Mutational analysis of a minibinder designed against N-alpha-acetyltransferase 40

The target was N-alpha-acetyltransferase 40 from Hamiltosporidium, possibly a single domain of the protein. Its binding site combined a helical segment, strands rich in aromatic side chains, and loops bearing both polar and hydrophobic residues.

Target sequence: MNNNYKIIKENKNTRDIKKWALNLTIENMKQYNSTSLYKYTKNKSISNKKSEFIICYFLNKKVGFCMIRKENRLIFIYEIHVTFEHRSKGVGTLLLDFCKKYYLNQKKYENLVLFVLKNNYKAISFYEKNNFLIDKSYDDSILHYCYKFNLNNKF

Starting minibinder, 81 residues: MTFEEVDKLLNNESFQKKLYELLKEFVKNGGFKNVPDIQFDSIEADLAEEILKRFKEKYKKLGKPPKDPEKAAKNLLEEYR

Here is the predicted structure of the unmutated complex.
């Protein structure tokens, strides 16, 4: 692992963070979508005041992020993305590990939860390798699986 | 030309925003089975893209755009109920 990676939980949703995160999300998801409607809805999601950002830096440049929201005892992961140049170097795992430790230490939360497109096989494999388990009660949704990580069982 | 007319409709920003608002209303009214409304923001972009794709497929197969695009979008959404 390159020791120049640094993970920071950001306390402010600056315009720079939101713009950068939106652009990276659109680029990473272009094979699944291509419309201005997708950009419009993702911009609304990323700009929501409940959205919180965990950012991975490499030599002071943003190279990946995880966006979450808090709902009662659950932490919902809305986005997790890594720049092309830093993929396959463990950055996604670093972001998930940070989420696991950070929210376990808050002592308020039971699970990390996410929804993933059924045809996004790389993302599914990534979550399963990171010890997320499928919640089969959502298997009949039209597009998504639901994956969960129980914070209290692993840390 | 009919494929071009369908493509013009689907790429129209005003229609896309209208489709998005129809989708939000449909979800709020419990239209999708087994889609949690509590986390709609996490999946709404994907749902909107899928509905637009299926709208395109339907009207390209028919060979002409709908006479009333808003009503046609509402009818397509009702197929998911």
């Amino acid at each position: 692992m390159n020791n120049n990676y640094k993970i920071i939980k950001e306390n402010k949703n600056t315009r720079d963070i939101k713009k950068w995160a939106l652009n990276l999300t659109i680029e990473n998801m272009k094979q699944y979508n291509s419309t201005s409607l997708y950009k419009y809805t993702k911009n609304k999601s990323i700009s929501n005041k409940k959205s919180e950002f965990i950012i991975c830096y490499f030599l002071n440049k943003k190279v990946g992020f995880c966006m979450i929201r808090k709902e009662n005892r659950l932490i919902f992961i809305y986005e997790i993305h890594v720049t092309f140049e830093h993929r396959s170097k463990g950055v996604g795992t670093l972001l998930l590990d940070f989420c696991k430790k950070y929210y376990l230490n808050q002592k308020k939360y039971e699970n990390l939860v996410l929804f993933v497109l059924k045809n996004n096989y790389k993302a599914i494999s990534f979550y399963e390798k990171n010890n997320f388990l499928i919640d089969k009660s959502y298997d009949d949704s039209i597009l998504h699986y639901c994956y969960k990580f129980n914070l209290n069982n692993k840390f | 030309m009919t494929f071009e007319e369908v493509d013009k409709l689907l790429n129209n920003e005003s229609f896309q925003k209208k489709l998005y608002e129809l989708l939000k209303e449909f979800v709020k009214n419990g239209g999708f089975k087994n889609v949690p409304d509590i986390q709609f923001d996490s999946i709404e972009a994907d749902l909107a893209e899928e509905i637009l794709k299926r709208f395109k497929e339907k009207y390209k197969k028919l060979g002409k755009p709908p006479k009333d695009p808003e009503k046609a979008a509402k009818n397509l959404l009702e197929e998911y109920r």

All structures and outcomes reflect how a predictive model saw the interface, and none was measured in a laboratory. In each round, a script mutated the working design, meaning the best so far, and the variant was compared with it.

Round 1 put arginine in place of binder Ile43 and asparagine in place of Ala45, giving a much poorer predicted binder. Both sat in helix 3, Ile43 against target Phe115 and His144, and Ala45 against target Tyr38 and Lys42. The variant could not be placed reliably. Larger polar groups may have fitted these sites badly, but their effects were not separated.

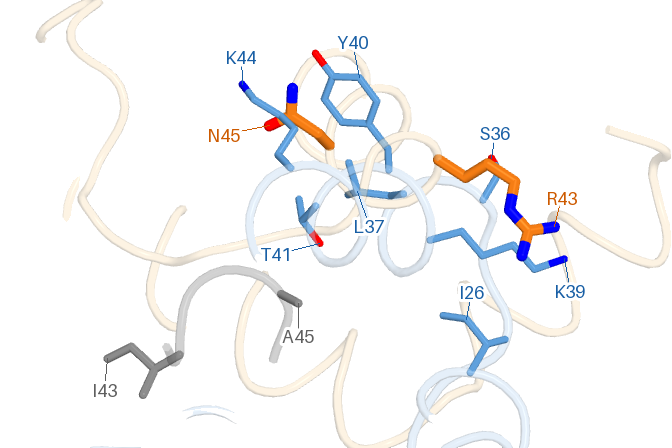
Arginine and asparagine in place of binder Ile43 and Ala45, overlaid on the earlier pose near target Leu37, Tyr40 and Thr41, with old side chains gray, new ones orange and target residues blue. Throughout, dashed lines are the polar contacts of just the one model drawn; some don't hold up in repeat predictions, and the text doesn't count them.

In round 2, threonine in place of both binder Phe32 and Ile43 brought a large predicted loss. Phe32, in a loop, had rested on target Ile142, and no dependable arrangement emerged for the variant. Small, polar threonine probably supplied too little hydrophobic surface at one or both positions.

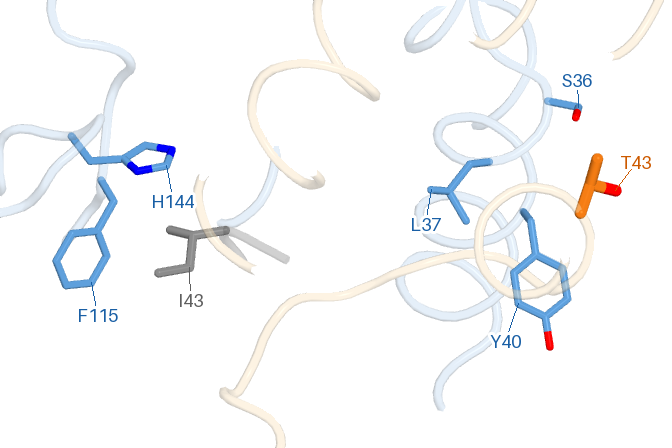
Threonine in place of binder Ile43, overlaid on the earlier pose near target Phe115 and His144.

Round 3 placed valine at binder Asn34 and glutamine at Asp41, leaving the modelled interaction about as strong as before. Asn34 had hydrogen-bonded to target Asp140, which valine only grazed. Glutamine exchanged a salt bridge with target Arg69 for a hydrogen bond and leaned on target Tyr78. New contacts elsewhere, including binder Ile38 against target Glu71, may have offset the losses. Neither mutation was kept.

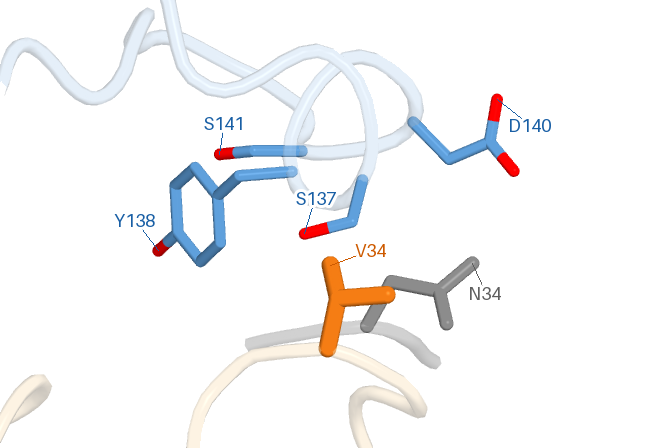
Valine in place of binder Asn34, beside target Tyr138 and Asp140.

Arginine in place of binder Glu44 and tyrosine in place of Asp46, in round 4, were predicted to destabilize the complex severely. Glu44 had only brushed target Thr41, whereas Asp46 had contacted target Leu117 and hydrogen-bonded to His144. Losing that compact polar partner was a plausible cause, although the new geometry was uncertain and the charge reversal at position 44 could have contributed.

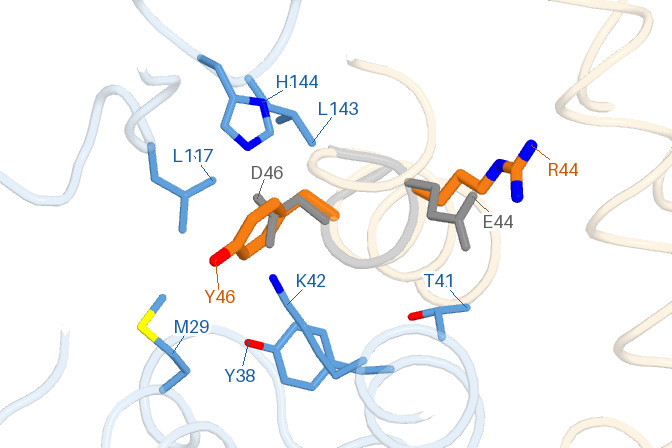
Arginine and tyrosine in place of binder Glu44 and Asp46, near target Thr41, Leu117 and His144.

With arginine in place of binder Leu47 and tyrosine in place of Glu49 in round 5, the modelled interaction became far weaker. Leu47 had covered target Ile142 and Leu143, while Glu49 had hydrogen-bonded to target Thr35 and the Ser34 backbone. The new contacts were unresolved, but either a charge on the hydrophobic patch or the loss of those bonds could have been costly.

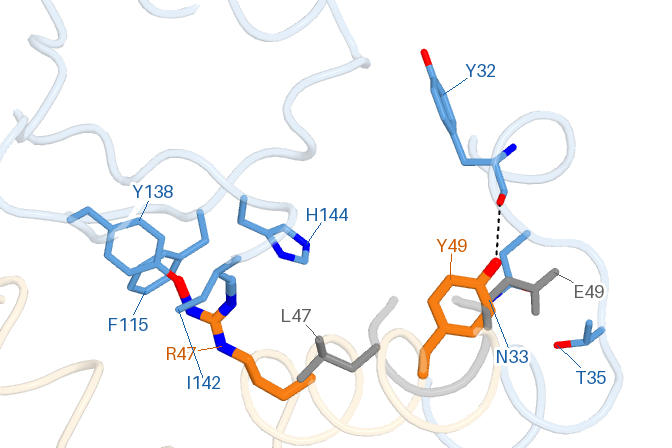
Arginine and tyrosine in place of binder Leu47 and Glu49, near target Asn33, Thr35 and Ile142.

Round 6, with glutamate in place of binder Gln39 and lysine in place of Ala45, was computed to be highly unfavorable. Gln39 had lain against target Phe76 and Phe115, an unlikely setting for a carboxylate, and lysine may have been too long for the alanine's space. No reliable structure was available to distinguish these explanations.

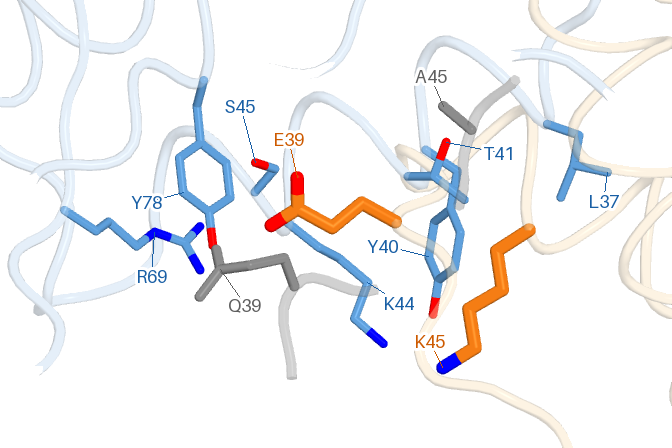
Glutamate and lysine in place of binder Gln39 and Ala45, overlaid on the earlier pose near target Thr41, Arg69 and Tyr78.

Round 7 put methionine in place of binder Lys17 and glycine in place of Ala45, producing a better predicted binder. In helix 2, methionine maintained the lysine's packing against target Tyr40 without its charge. Glycine only skimmed the target around Tyr38, while binder Glu44 gained a salt bridge to target Lys44, and binder Asp46 and Glu49 gained hydrogen bonds to target Asn33 and the Thr35 backbone, respectively. Removing the methyl group may have let helix 3 settle, though neither mutation was tested alone. Both entered the working design.

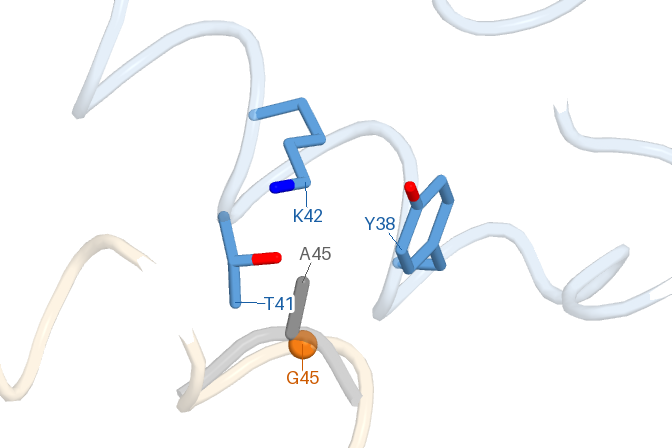
Glycine in place of binder Ala45, facing target Tyr38, Thr41 and Lys42.

In round 8, histidine in place of binder Asn34 and arginine in place of Asp46 greatly weakened the modelled interaction. Asn34 had hydrogen-bonded to target Ser137 and Asp140, and Asp46 to target Asn33 and His144. The variant's placement was uncertain, but a long cation seemed unlikely to reproduce the aspartate's bonds.

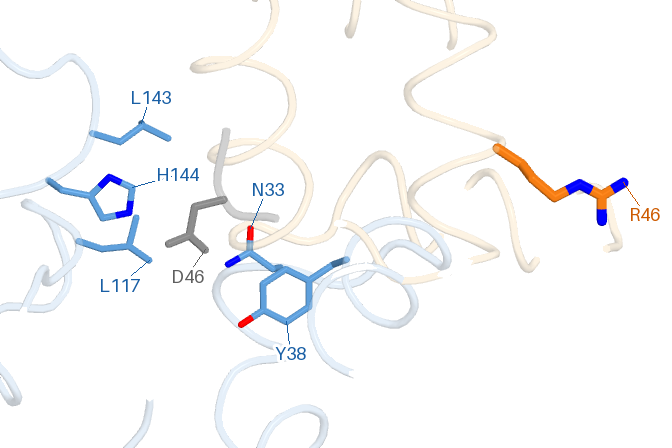
Arginine in place of binder Asp46, overlaid on the earlier pose near target Asn33, Leu117 and His144.

Tyrosine in place of binder Ile43, the sole mutation of round 9, caused a large predicted loss. Isoleucine had fitted against target Phe115 and His144, whereas tyrosine yielded no trustworthy complex. The site apparently suited a branched aliphatic group better than a bulky ring with a polar tip.

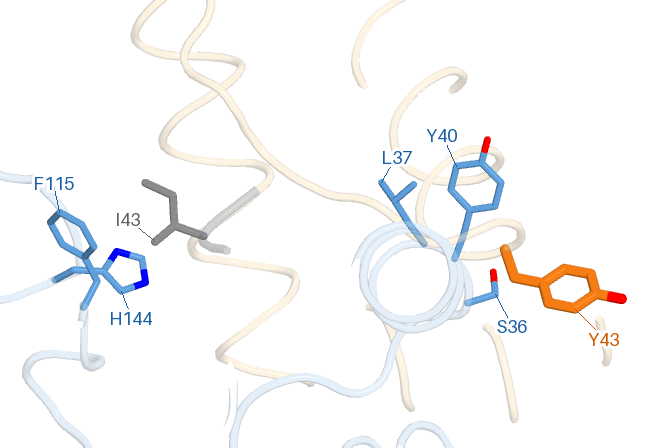
Tyrosine in place of binder Ile43, overlaid on the earlier pose near target Phe115 and His144.

Round 10 combined asparagine in place of binder Asp41 with methionine in place of Ile43 and gave a far poorer predicted binder. Asp41 had paired with target Arg69 and hydrogen-bonded to Tyr78, and the replacements' contacts could not be assigned. Because neutralizing position 41 had been tolerated in round 3, the altered shape at position 43 seemed the likelier cause.

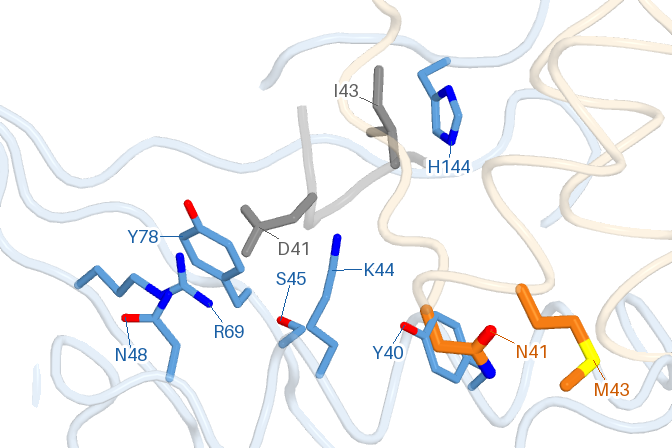
Asparagine and methionine in place of binder Asp41 and Ile43, overlaid on the earlier pose near target Arg69, Tyr78 and His144.

In round 11, threonine in place of binder Gly45 was predicted to destabilize the complex greatly. Glycine had lightly touched target Tyr38 and Thr41, and the variant found no convincing position. A branched side chain probably crowded the target helix.

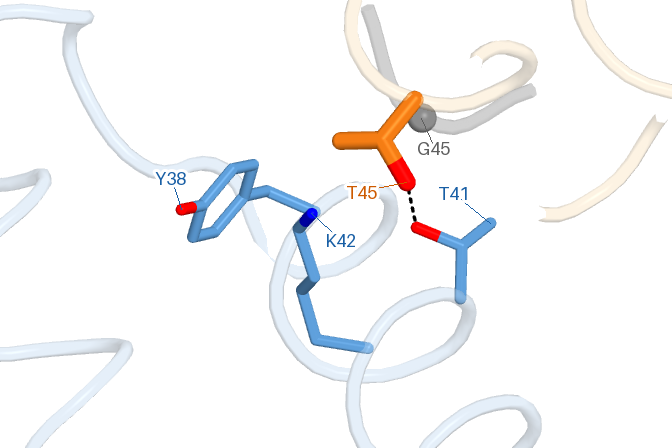
Threonine in place of binder Gly45, near target Tyr38, Thr41 and Lys42.

Alanine in place of binder Gln39 and phenylalanine in place of Leu76, in round 12, were computed to be favorable. Alanine still met target Phe76 and Phe115, now without a polar amide, while position 76 in helix 4 made no lasting target contact before or after. The binder backbone gained hydrogen bonds from Asn34 to target Asp139 and from Ile38 to target Tyr78, although binder Gln16 lost its hold on target Ser36 and Leu37. Credit could not be divided, and both mutations were carried forward.

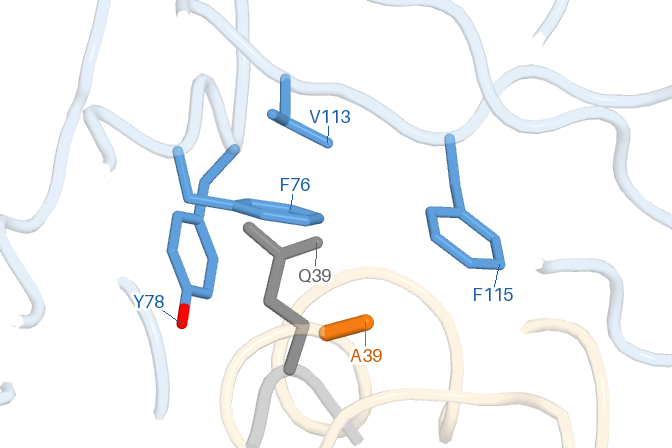
Alanine in place of binder Gln39, beside target Phe76, Tyr78 and Phe115.

With methionine in place of binder Leu47 in round 13, the modelled interaction grew stronger. Leucine had by then contacted target Asp140 and Ile142, whereas methionine reached Ile142, Leu143 and His144, perhaps because its flexible chain followed that surface better. The backbone hydrogen bond with target Asp139 shifted from binder Asn34 to Lys33. The mutation was retained.

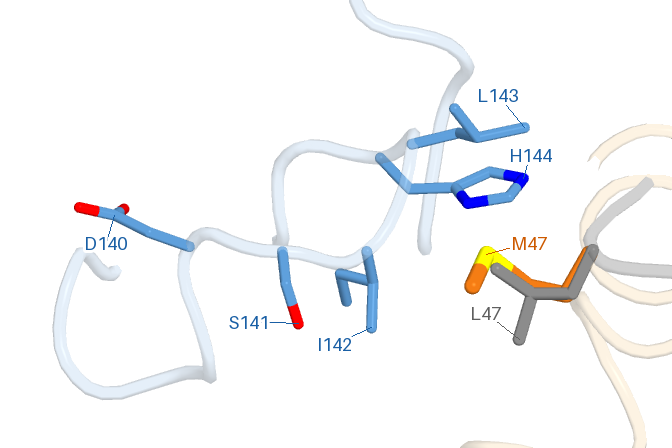
Methionine in place of binder Leu47, beside target Ile142, Leu143 and His144.

Round 14 put tryptophan in place of both binder Met17 and Met47, at a large predicted loss. Trp17 added target Leu37 to its Tyr40 contact, and Trp47 traded target His144 for Asp140. However, binder Phe32 left target Asp139 and Ile142, and binder Lys33 lost its backbone pairing with Asp139. The added bulk may have displaced this binder loop.

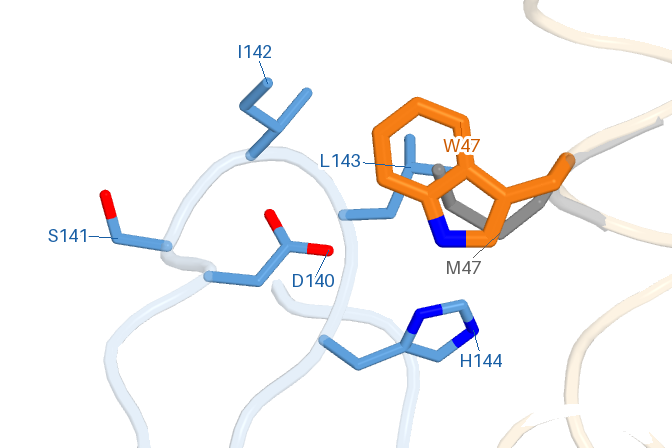
Tryptophan in place of binder Met47, beside target Asp140, Ile142 and Leu143.

In round 15, isoleucine in place of binder Tyr20 and glutamate in place of Ser42 were computed to be strongly unfavorable. Isoleucine kept contact with target Leu37 and Tyr40 but lacked the tyrosine's packing on Thr41 and hydrogen bond to Lys44. Glutamate, like serine, met target Tyr78 and added hydrogen bonds to target Lys42 and Phe115. Losing the ring, or partly burying a charge, may have outweighed those additions.

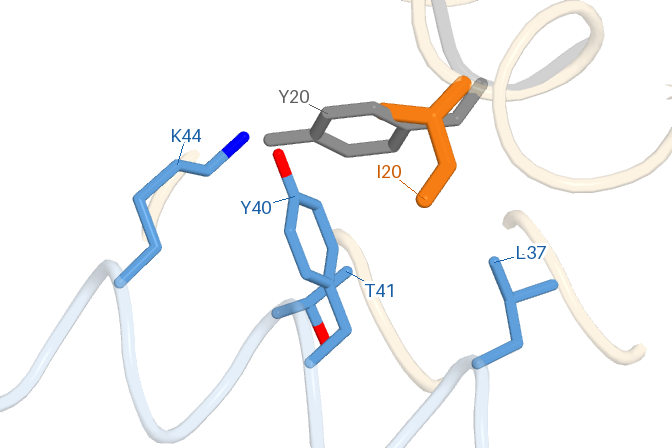
Isoleucine in place of binder Tyr20, near target Leu37, Tyr40, Thr41 and Lys44.

Round 16 put alanine in place of binder Gly45 and tyrosine in place of Ala48, and the modelled interaction weakened sharply. Ala45 again pressed on target Tyr38 and Lys42, and position 48 stayed against target Leu37. Binder Met17 and Tyr20 both lost target Tyr40, and Tyr20 lost its bond to target Lys44, suggesting that extra bulk on helix 3 had lifted helix 2 away.

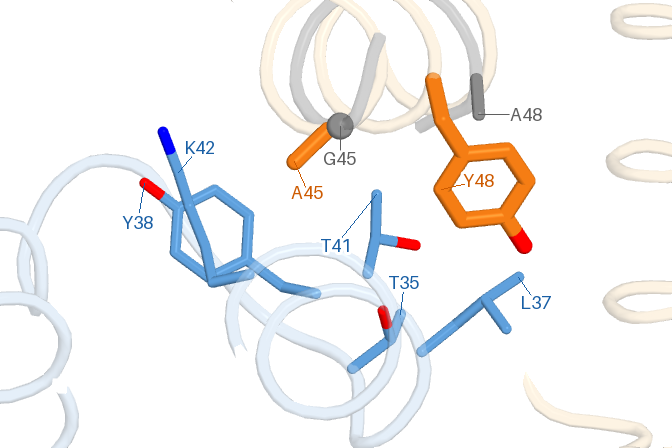
Alanine and tyrosine in place of binder Gly45 and Ala48, near target Leu37, Tyr38 and Lys42.

The best design was that of round 13, carrying Met17, Ala39, Gly45, Met47 and Phe76. It was a far better predicted binder than the starting design, with a confidently modelled interface.

Final sequence: MTFEEVDKLLNNESFQMKLYELLKEFVKNGGFKNVPDIAFDSIEGDMAEEILKRFKEKYKKLGKPPKDPEKAAKNFLEEYR

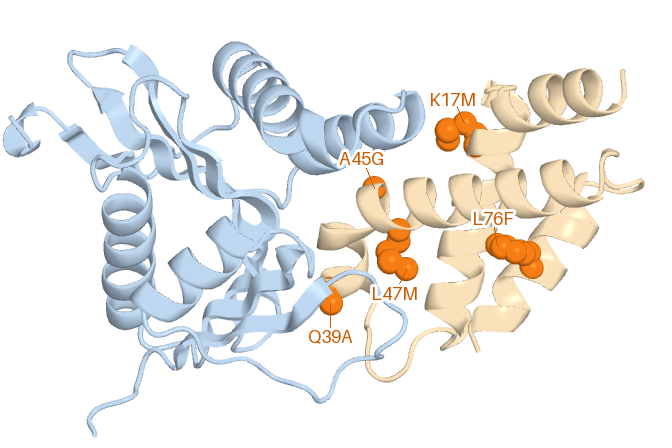
The final complex, with the target pale blue, the binder pale orange and side chains that differ from the start as orange spheres.

The predictions favored an interface built on binder helix 3, with isoleucine at 43 against target Phe115 and His144, flexible methionine at 47 across target Ile142 to His144, and glycine at 45 facing the target helix. Single mutations supported each of these choices. Paired mutations pointed less firmly to small residues at binder positions 39 and 48, aspartate at 46 for target Asn33 and His144, and glutamate at 49 for target Thr35. The salt bridge from binder Asp41 appeared replaceable by a glutamine hydrogen bond.

On the flanks, the predictions favored binder Met17 and Tyr20 against target Tyr40, and binder Phe32 and Lys33 against the target loop at Asp139. They disfavored every variant that replaced binder Ile43 or Asp46, enlarged position 45, or placed arginine or tryptophan at 47. Added local contacts brought no predicted gain when the larger side chains came with a loosened flank.